Designing a minibinder against a Bacteroidota gliding motility protein

The target is a gliding motility protein from Bacteroidota, or possibly one domain of it: MKNKFIIAGASLLLSLPSFSQDAKAKEILDAVSSKTKAYKSFKTDFTYTMENKTEKINEKQTGTLISKGNKFHLVLAGQEVFSDGKAIYTYIKEANEMQINAIPSDAESDETISPNNIFTMYEKGFKYKYENEEKTEGKTMHIINLYPVKPKEKSYHTITLTIDAAAKQINKIKISGKDGTIFTYQVKTFEPDFTVEDSKFTFNKTKYPKAEIVDLRE

The starting binder, and first parent sequence: SSEEKMLDYIQLLLEYLVDELEEIQEDLEKNPDMSEEEQEEFIEKRMEEFIKNQKPSAKFHIEKFLEEQ

Structure prediction before any mutation:
């Protein structure tokens, strides 16, 4: 009896108006994605902050990401992470340890936010809403909120993008955690078509003398 | 405006609620041998988890909405 009531209730709720698809937000996000994908490579310096007033957490770090196609090199939080498109290498300087991981599947990538995917993760798995327009130092910024399609699987409830309208580039990414922790990635510099050697993305054991190798692939 | 942003968020919460109710129904169908009491406890726990997983300001609005129903 109650199972049929739940089915009937769900059917009635399905007749409710849908959260409107925000055409303006989608147009802006598509333009940002298209422009970023057109670069052969890029380099960006950013600040990362993690704040939680209740837990008295207030951390700030600088990071650098270099991207070239499916290859990347990231420095953040005392770690160096890079990929040649075949595996992911994480060097932990304090431990002199190199961890090797397989490339996550598309499904695994959709389920997590990490430093190496933070600038591309907005492209799928979200409902988006144009929030407002702001001016910062004479530049027009679009503010867009992202809400996960599968909210139960996420540690956050909202991602807020600040987009430089003229440059069509992400300026800031704010992740609002369900536990009140706020993670913020603030772009400081962006260098499109940055010239970089492929050796930047390749594991060379001689560059990491006596490092312990921990192969986590499987 | 803040009123418009609140209405947008309420609409999002309704879509999330519909999705959760559909999932609960699917899970109950996968477990047809549950007693009526077990089903009620299962639904109650799932709804508590659903509310807990929303942003804090939304919890108040969801609880108020459910009370008025």
């Amino acid at each position: 009896m109650k199972n049929k009531f739940i089915i009937a209730g769900a059917s009635l709720l399905l007749s409710l108006p849908s959260f409107s698809q925000d055409a303006k937000a989608k147009e802006i996000l598509d333009a940002v994605s298209s422009k970023t994908k057109a670069y052969k490579s890029f380099k960006t310096d950013f600040t990362y902050t993690m704040e939680n007033k209740t837990e008295k957490i207030n951390e700030k770090q600088t990071g650098t990401l270099i991207s070239k196609g499916n290859k990347f090199h990231l420095v953040l939080a005392g770690q160096e992470v890079f990929s040649d498109g075949k595996a992911i290498y994480t060097y932990i300087k304090e431990a002199n340890e190199m961890q090797i991981n397989a490339i996550p599947s598309d499904a695994e990538s959709d389920e997590t936010i990490s430093p190496n995917n933070i600038f591309t993760m907005y492209e799928k798995g979200f409902k988006y809403k144009y929030e407002n327009e702001e001016k910062t130092e004479g530049k027009t910024m679009h503010i867009i909120n992202l809400y996960p399609v599968k909210p139960k699987e996420k540690s956050y409830h909202t991602i807020t993008l600040t987009i430089d309208a003229a440059a069509k580039q992400i300026n800031k990414i704010k992740i609002s955690g369900k536990d009140g922790t706020i993670f913020t990635y603030q772009v400081k510099t962006f260098e499109p078509d940055f010239t970089v050697e492929d050796s930047k993305f390749t594991f060379n054991k001689t560059k990491y003398p006596k490092a312990e190798i921990v192969d986590l692939r499987e | 405006s803040s009123e418009e942003k609140m209405l947008d968020y309420i609409q999002l919460l309704l879509e999330y609620l519909v999705d959760e109710l559909e999932e609960i129904q699917e899970d109950l169908e996968k477990n047809p041998d549950m007693s009526e009491e077990e089903q009620e406890e299962f639904i109650e726990k799932r709804m508590e988890e659903f509310i807990k997983n929303q942003k804090p300001s939304a919890k108040f609005h969801i609880e108020k909405f459910l009370e008025e129903q």

All structures and binding outcomes here are computed predictions, not experimental measurements.

What happens with Y16L, in the binder's first helix?

Prediction: The candidate is predicted to bind worse and is dropped. Binder Tyr16 rests against target Pro151 and hydrogen-bonds to the backbone of target Pro148. With leucine, the model finds no reliable placement for the binder. Leucine has neither the flat ring nor the hydroxyl, so it probably cannot anchor this spot.

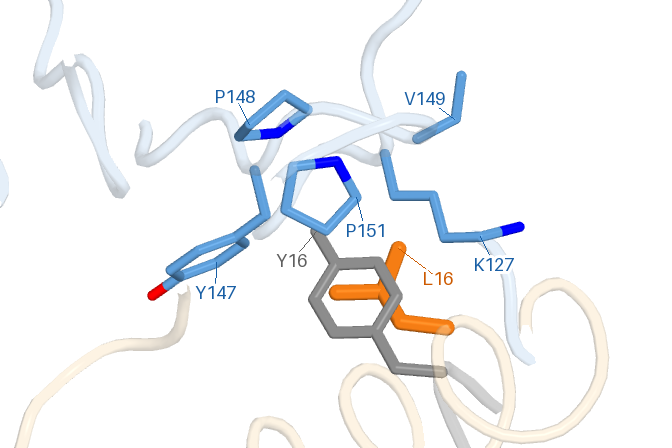
Y16L near target Pro148 and Pro151, with the old side chain gray, the new one orange and target residues blue. In every panel, a dashed line is a polar contact in that particular model; the text goes by what most predictions agree on, which may be fewer bonds.

How does Q25F, farther along that helix, fare?

Prediction: It scores level with the parent sequence and is not kept. Binder Gln25 only grazes Ile6 and Ile7 on a target helix, whereas phenylalanine settles against Ile6. Binder Leu17, Leu21 and Met47 also gain contacts, while binder Gln11 leaves target Ser18. The added hydrophobic contact brings no clear benefit.

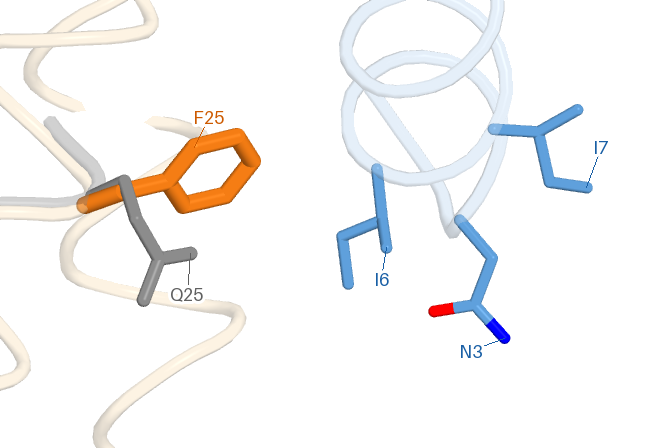
Q25F beside target Asn3, Ile6 and Ile7.

What if the first helix takes K5R, E20Q and E29I together?

Prediction: This candidate scores below the parent sequence, which stays. Binder Lys5 originally touches target Glu131, binder Glu20 forms a salt bridge with target Lys152, and binder Glu29 has no lasting partner. The variant cannot be placed with confidence. Neutralizing Glu20 is a plausible cause, though the swaps are not separated.

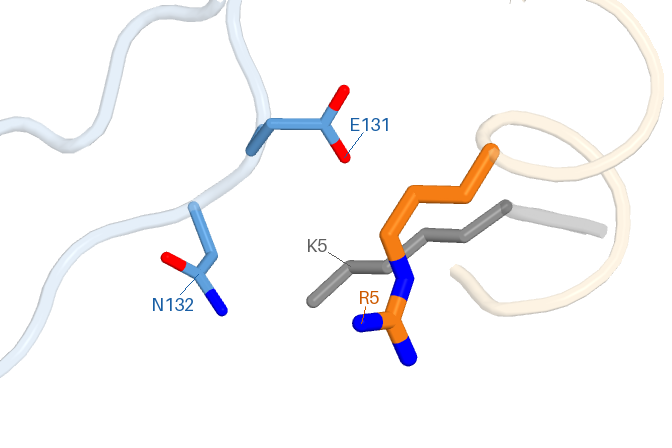
K5R near target Glu131 and Asn132.

What comes of L12P in the first helix with E36V and Q39L in the second?

Prediction: By the model, the candidate is less likely to bind, and it is discarded. Binder Leu12 lies against target Phe19 and Tyr147, while binder Glu36 and Gln39 merely brush target Lys2 and Asn3. No dependable complex emerges after the swaps. Proline may be responsible, since it removes leucine's bulk and interrupts helical hydrogen bonding.

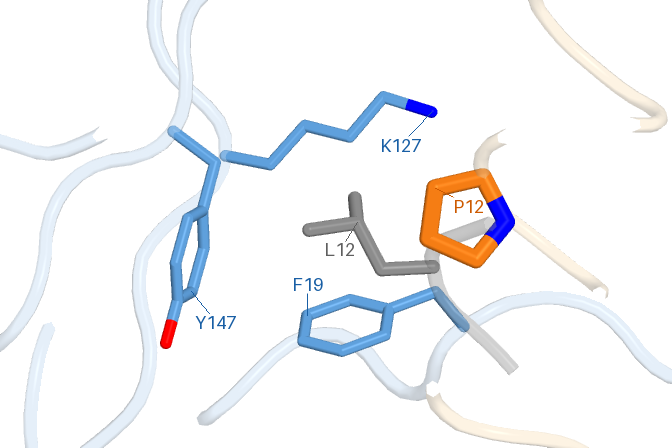
L12P near target Phe19 and Tyr147, with the variant laid onto the parent's pose.

Does S57G, in the second helix, make a difference?

Prediction: Modelled binding is essentially unchanged, and serine is retained. Neither serine nor glycine at binder position 57 holds a steady contact with the target, so in this parent there seems to be little to lose.

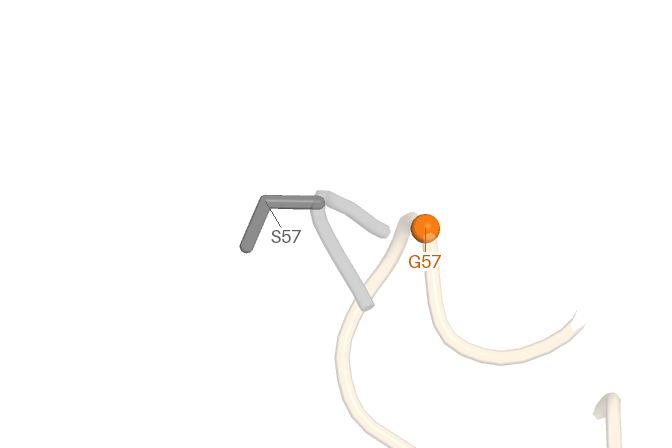
S57G, with no target residue close enough to be drawn.

How do Q25V, Q39S and K55Q perform together?

Prediction: The candidate is predicted to bind far better and becomes the parent sequence, carrying all three swaps forward. Binder Val25 and Ser39 only skim target Ile6 and Asn3, much as the glutamines do. Binder Lys55 leans on target His157, but Gln55 has no stable partner.

Nearby, binder Ser57 now meets target His157, binder Pro56 meets target Lys178, and binder Asn53 meets target Lys152, although binder Gln11 loses target Ser18. Removing a positive charge may let the second helix settle against this lysine-bearing surface, but no single swap can take the credit.

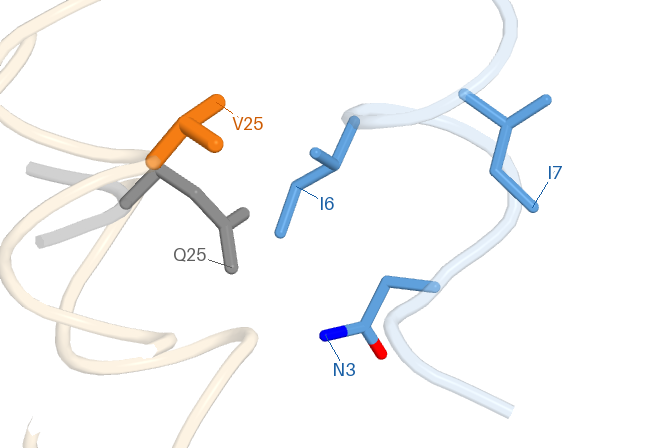
Q25V beside target Asn3, Ile6 and Ile7.

What is the effect of D8N, Y16R and E20T, all in the first helix?

Prediction: They are predicted to destabilize the complex greatly and are rejected. In the parent, binder Asp8 and Glu20 form salt bridges with target Lys129 and Lys152, and binder Tyr16 engages target Lys127, Pro148 and Pro151. The variant has no trustworthy pose. Removing two acids and adding an arginine probably suits these lysines poorly.

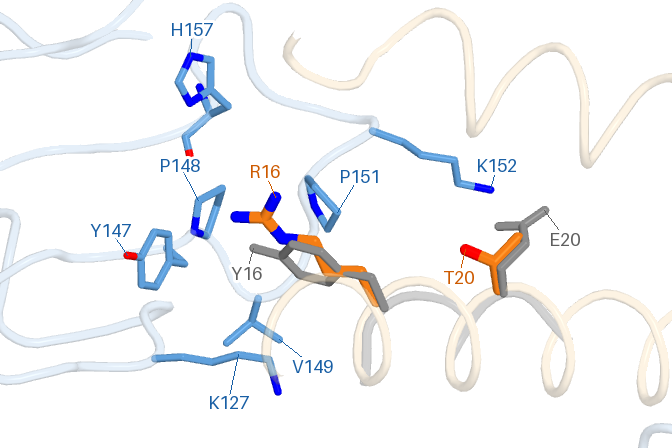
Y16R and E20T near target Lys127, Pro151 and Lys152, with the variant laid onto the parent's pose.

What does S57G do in the current parent sequence?

Prediction: The candidate scores far below its parent, so serine stays. Binder Ser57 now contacts target His157, which glycine does not. The binder shifts, and its Asn53, Pro56 and Phe60 lose target Lys152, Lys178 and His157, respectively, while new contacts form with target Phe5 and Leu12. A swap that is harmless in the starting design apparently becomes costly once the position joins the interface.

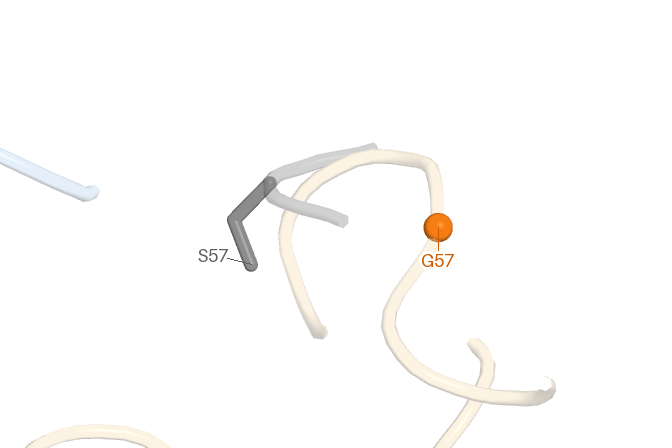
S57G with the old binder laid onto the new pose and no target residue near enough to draw.

How does the second helix respond to Q54M?

Prediction: The candidate is predicted to bind about as well as the parent sequence, which is kept. Binder Gln54 hardly reaches target Pro151, while methionine lies against it. A flexible hydrophobic chain suits a proline ring, but this contact seems to add little.

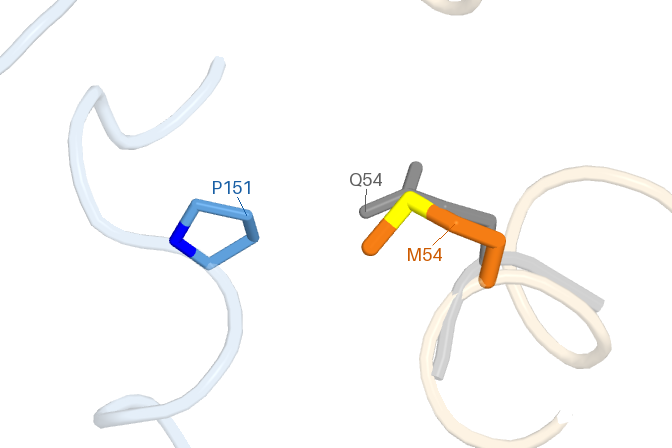
Q54M next to target Pro151.

What follows from combining L28I, N53S and F60K?

Prediction: The model makes this candidate much less likely to bind, and it is set aside. Binder position 28 loses a faint touch on target Ile6, and Ser53 preserves asparagine's contact with target Lys152. Binder Lys60 gives up phenylalanine's packing against target His157, which binder Gln55 now touches. Binder Lys5 and Pro56 also disengage from target Glu131 and Lys178. Losing the aromatic ring may matter most, though it is not tested alone.

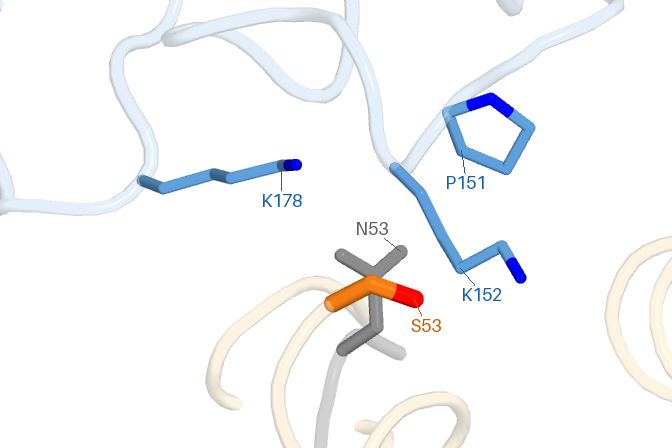
N53S near target Pro151, Lys152 and Lys178.

Where do D8K, L12V and L14E leave the first helix?

Prediction: The candidate is predicted to bind far worse and is not carried forward. In the parent, binder Asp8 pairs with target Lys129, binder Leu12 sits against target Tyr147, and binder Leu14 has no regular contact. The variant's position is uncertain. Lysine at position 8 would face a like charge, and the shorter valine may cover the tyrosine poorly.

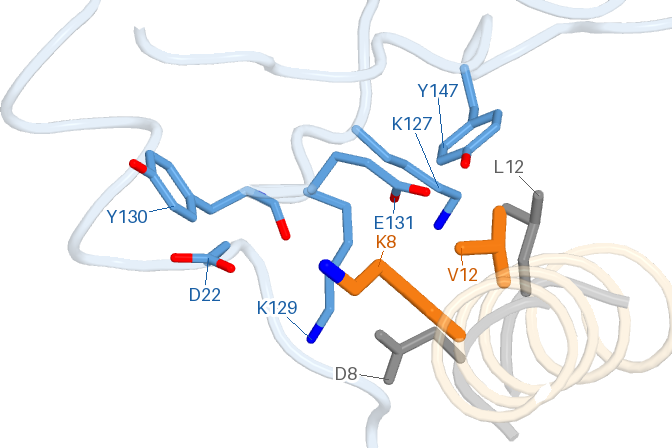
D8K and L12V near target Lys129 and Tyr147, with the variant laid onto the parent's pose.

What about L12A, E15Y and E40L?

Prediction: Together they score far below the parent sequence and are dropped. The binder adopts a different pose. Its Ala12 keeps leucine's partner, target Tyr147, and adds His157, while its previously unengaged position 40 reaches target Ile6. Binder Tyr15 lies against target Phe19, Lys127 and Tyr147, but lacks glutamate's salt bridge to Lys127 and hydrogen bond to the Phe19 backbone. The new packing may be a poor substitute for those polar links.

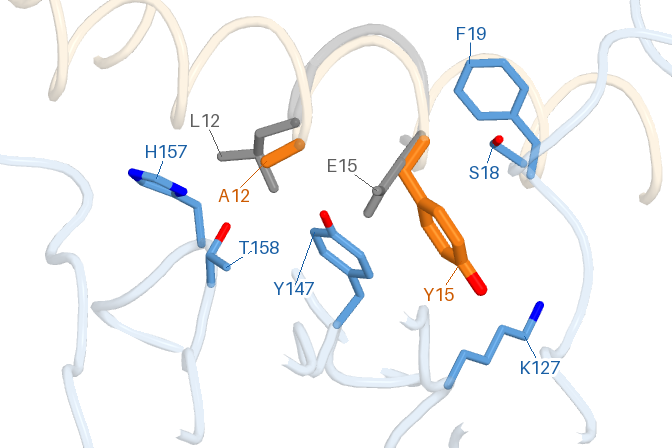
E15Y and L12A near target Phe19, Lys127 and Tyr147, with the old binder laid onto the new pose.

What does the charge reversal K5E bring?

Prediction: It is predicted to destabilize the complex, so lysine remains. Binder Lys5 forms a salt bridge with Glu131 on a target strand, while Glu5 finds no steady partner. The bridges from binder Asp8 to target Lys129 and from binder Lys64 to target Glu131 also vanish, and Asp8 ends up near Glu131. Repulsion among the acids likely unsettles this patch.

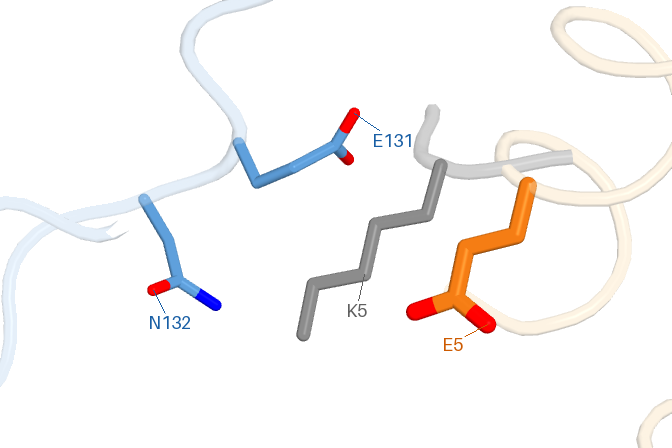
K5E near target Glu131 and Asn132.

How does a candidate with L12K, E29T and N53H compare?

Prediction: It is far less likely to bind, by the model, and the parent sequence stands. Binder Leu12 and Asn53 contact target Tyr147 and Lys152 in the parent, while binder Glu29 has no consistent contact. No convincing pose is found for the variant. A charge at hydrophobic position 12 is a reasonable suspect, but the bulkier histidine could contribute.

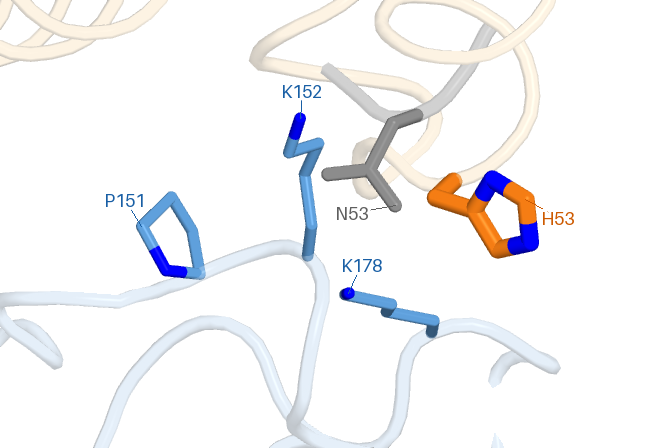
N53H near target Pro151, Lys152 and Lys178, with the variant laid onto the parent's pose.

What results from E15D, S57N and K64L?

Prediction: This candidate is predicted to bind worse and is discarded. Binder Asp15 keeps the salt bridge to target Lys127 and touches Ser18 and Phe19, but loses the backbone hydrogen bond, perhaps because it is shorter than glutamate. Binder Asn57 still meets target His157. Binder Leu64 cannot keep lysine's bridge to target Glu131, and binder Lys5 loses its own. Either polar patch could account for the decline.

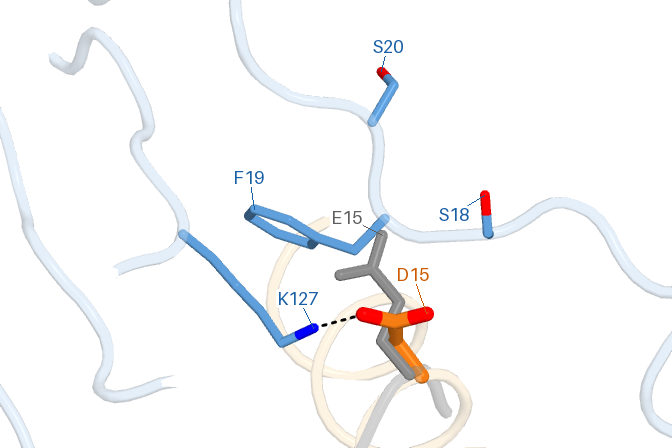
E15D beside target Ser18, Phe19, Ser20 and Lys127.

Does L14R in the first helix alter the picture?

Prediction: The swap scores on a par with the parent sequence and is not adopted. Binder Leu14 has no persistent contact, whereas arginine reaches target Leu16 and hydrogen-bonds to the backbone of target Pro17. The contacts do not explain why this brings no gain.

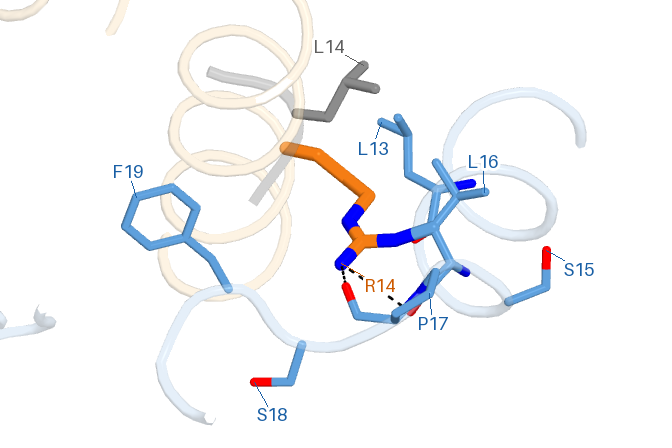
L14R near target Leu13, Leu16 and Pro17.

How does E40D in the second helix turn out?

Prediction: The complex is predicted to be about as stable as before, and glutamate is retained. Binder Glu40 has no steady partner in this parent, while aspartate forms a salt bridge with target Lys2. A charge pair so near the target's terminus may be too exposed or mobile to contribute much.

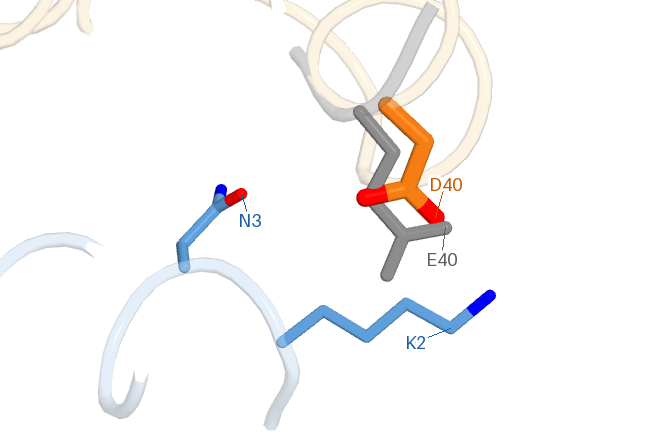
E40D beside target Lys2 and Asn3.

What happens with F60W, in the same helix?

Prediction: The candidate is predicted to bind better and becomes the parent sequence. Binder Phe60 rests on target His157, and tryptophan keeps that contact while extending to target Thr158. The larger ring probably covers this strand more fully. The gain comes even though binder Glu68 now sits near the like-charged target Glu131.

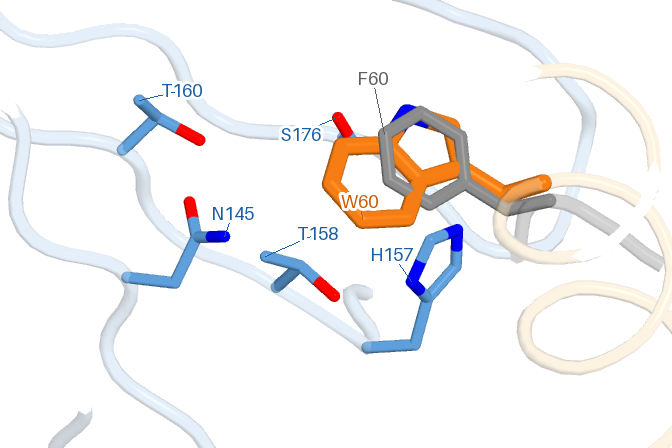
F60W near target His157, Thr158 and Thr160.

The best design overall carries Q25V, Q39S, K55Q and F60W, and is predicted to bind far better than the start: SSEEKMLDYIQLLLEYLVDELEEIVEDLEKNPDMSEEESEEFIEKRMEEFIKNQQPSAKWHIEKFLEEQ

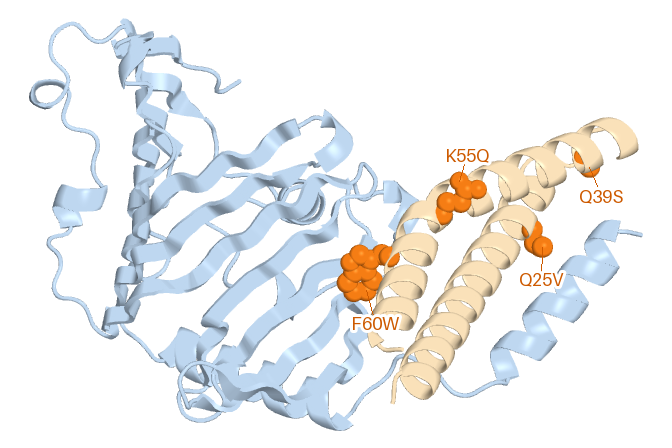
The whole final complex, with the target pale blue, the binder pale orange and side chains that differ from the start as orange spheres.

What does this target want from a binder?

On the binder's first helix, the predictions favor complementary charges: Lys5 opposite target Glu131, Asp8 near target Lys129, and Glu20 and Glu23 opposite target Lys152. Binder Glu15 has the reach to link target Lys127 with the loop around Phe19. Among these charges, binder Leu12 supplies hydrophobic packing against target Tyr147, Val18 meets target Leu13 and Leu14, and Tyr16 offers a ring and a hydrogen bond to target Pro151 and Pro148. Of these positions, only Lys5 and Tyr16 are supported by single swaps.

On the second helix, the predictions favor serine over glycine at position 57 once it touches target His157, and a large aromatic at position 60 to span target His157 and Thr158. Binder Asn53 and Pro56 engage target Lys152 and Lys178, in an arrangement that arrives with Val25, Ser39 and Gln55 as a group.

The model argues against an acid at binder position 5 or leucine at 16, and against the tested combinations that replace Leu12 or remove the acids at 8, 15 or 20. Extra contacts from binder Arg14, Phe25, Asp40 or Met54 leave predicted binding about where it is.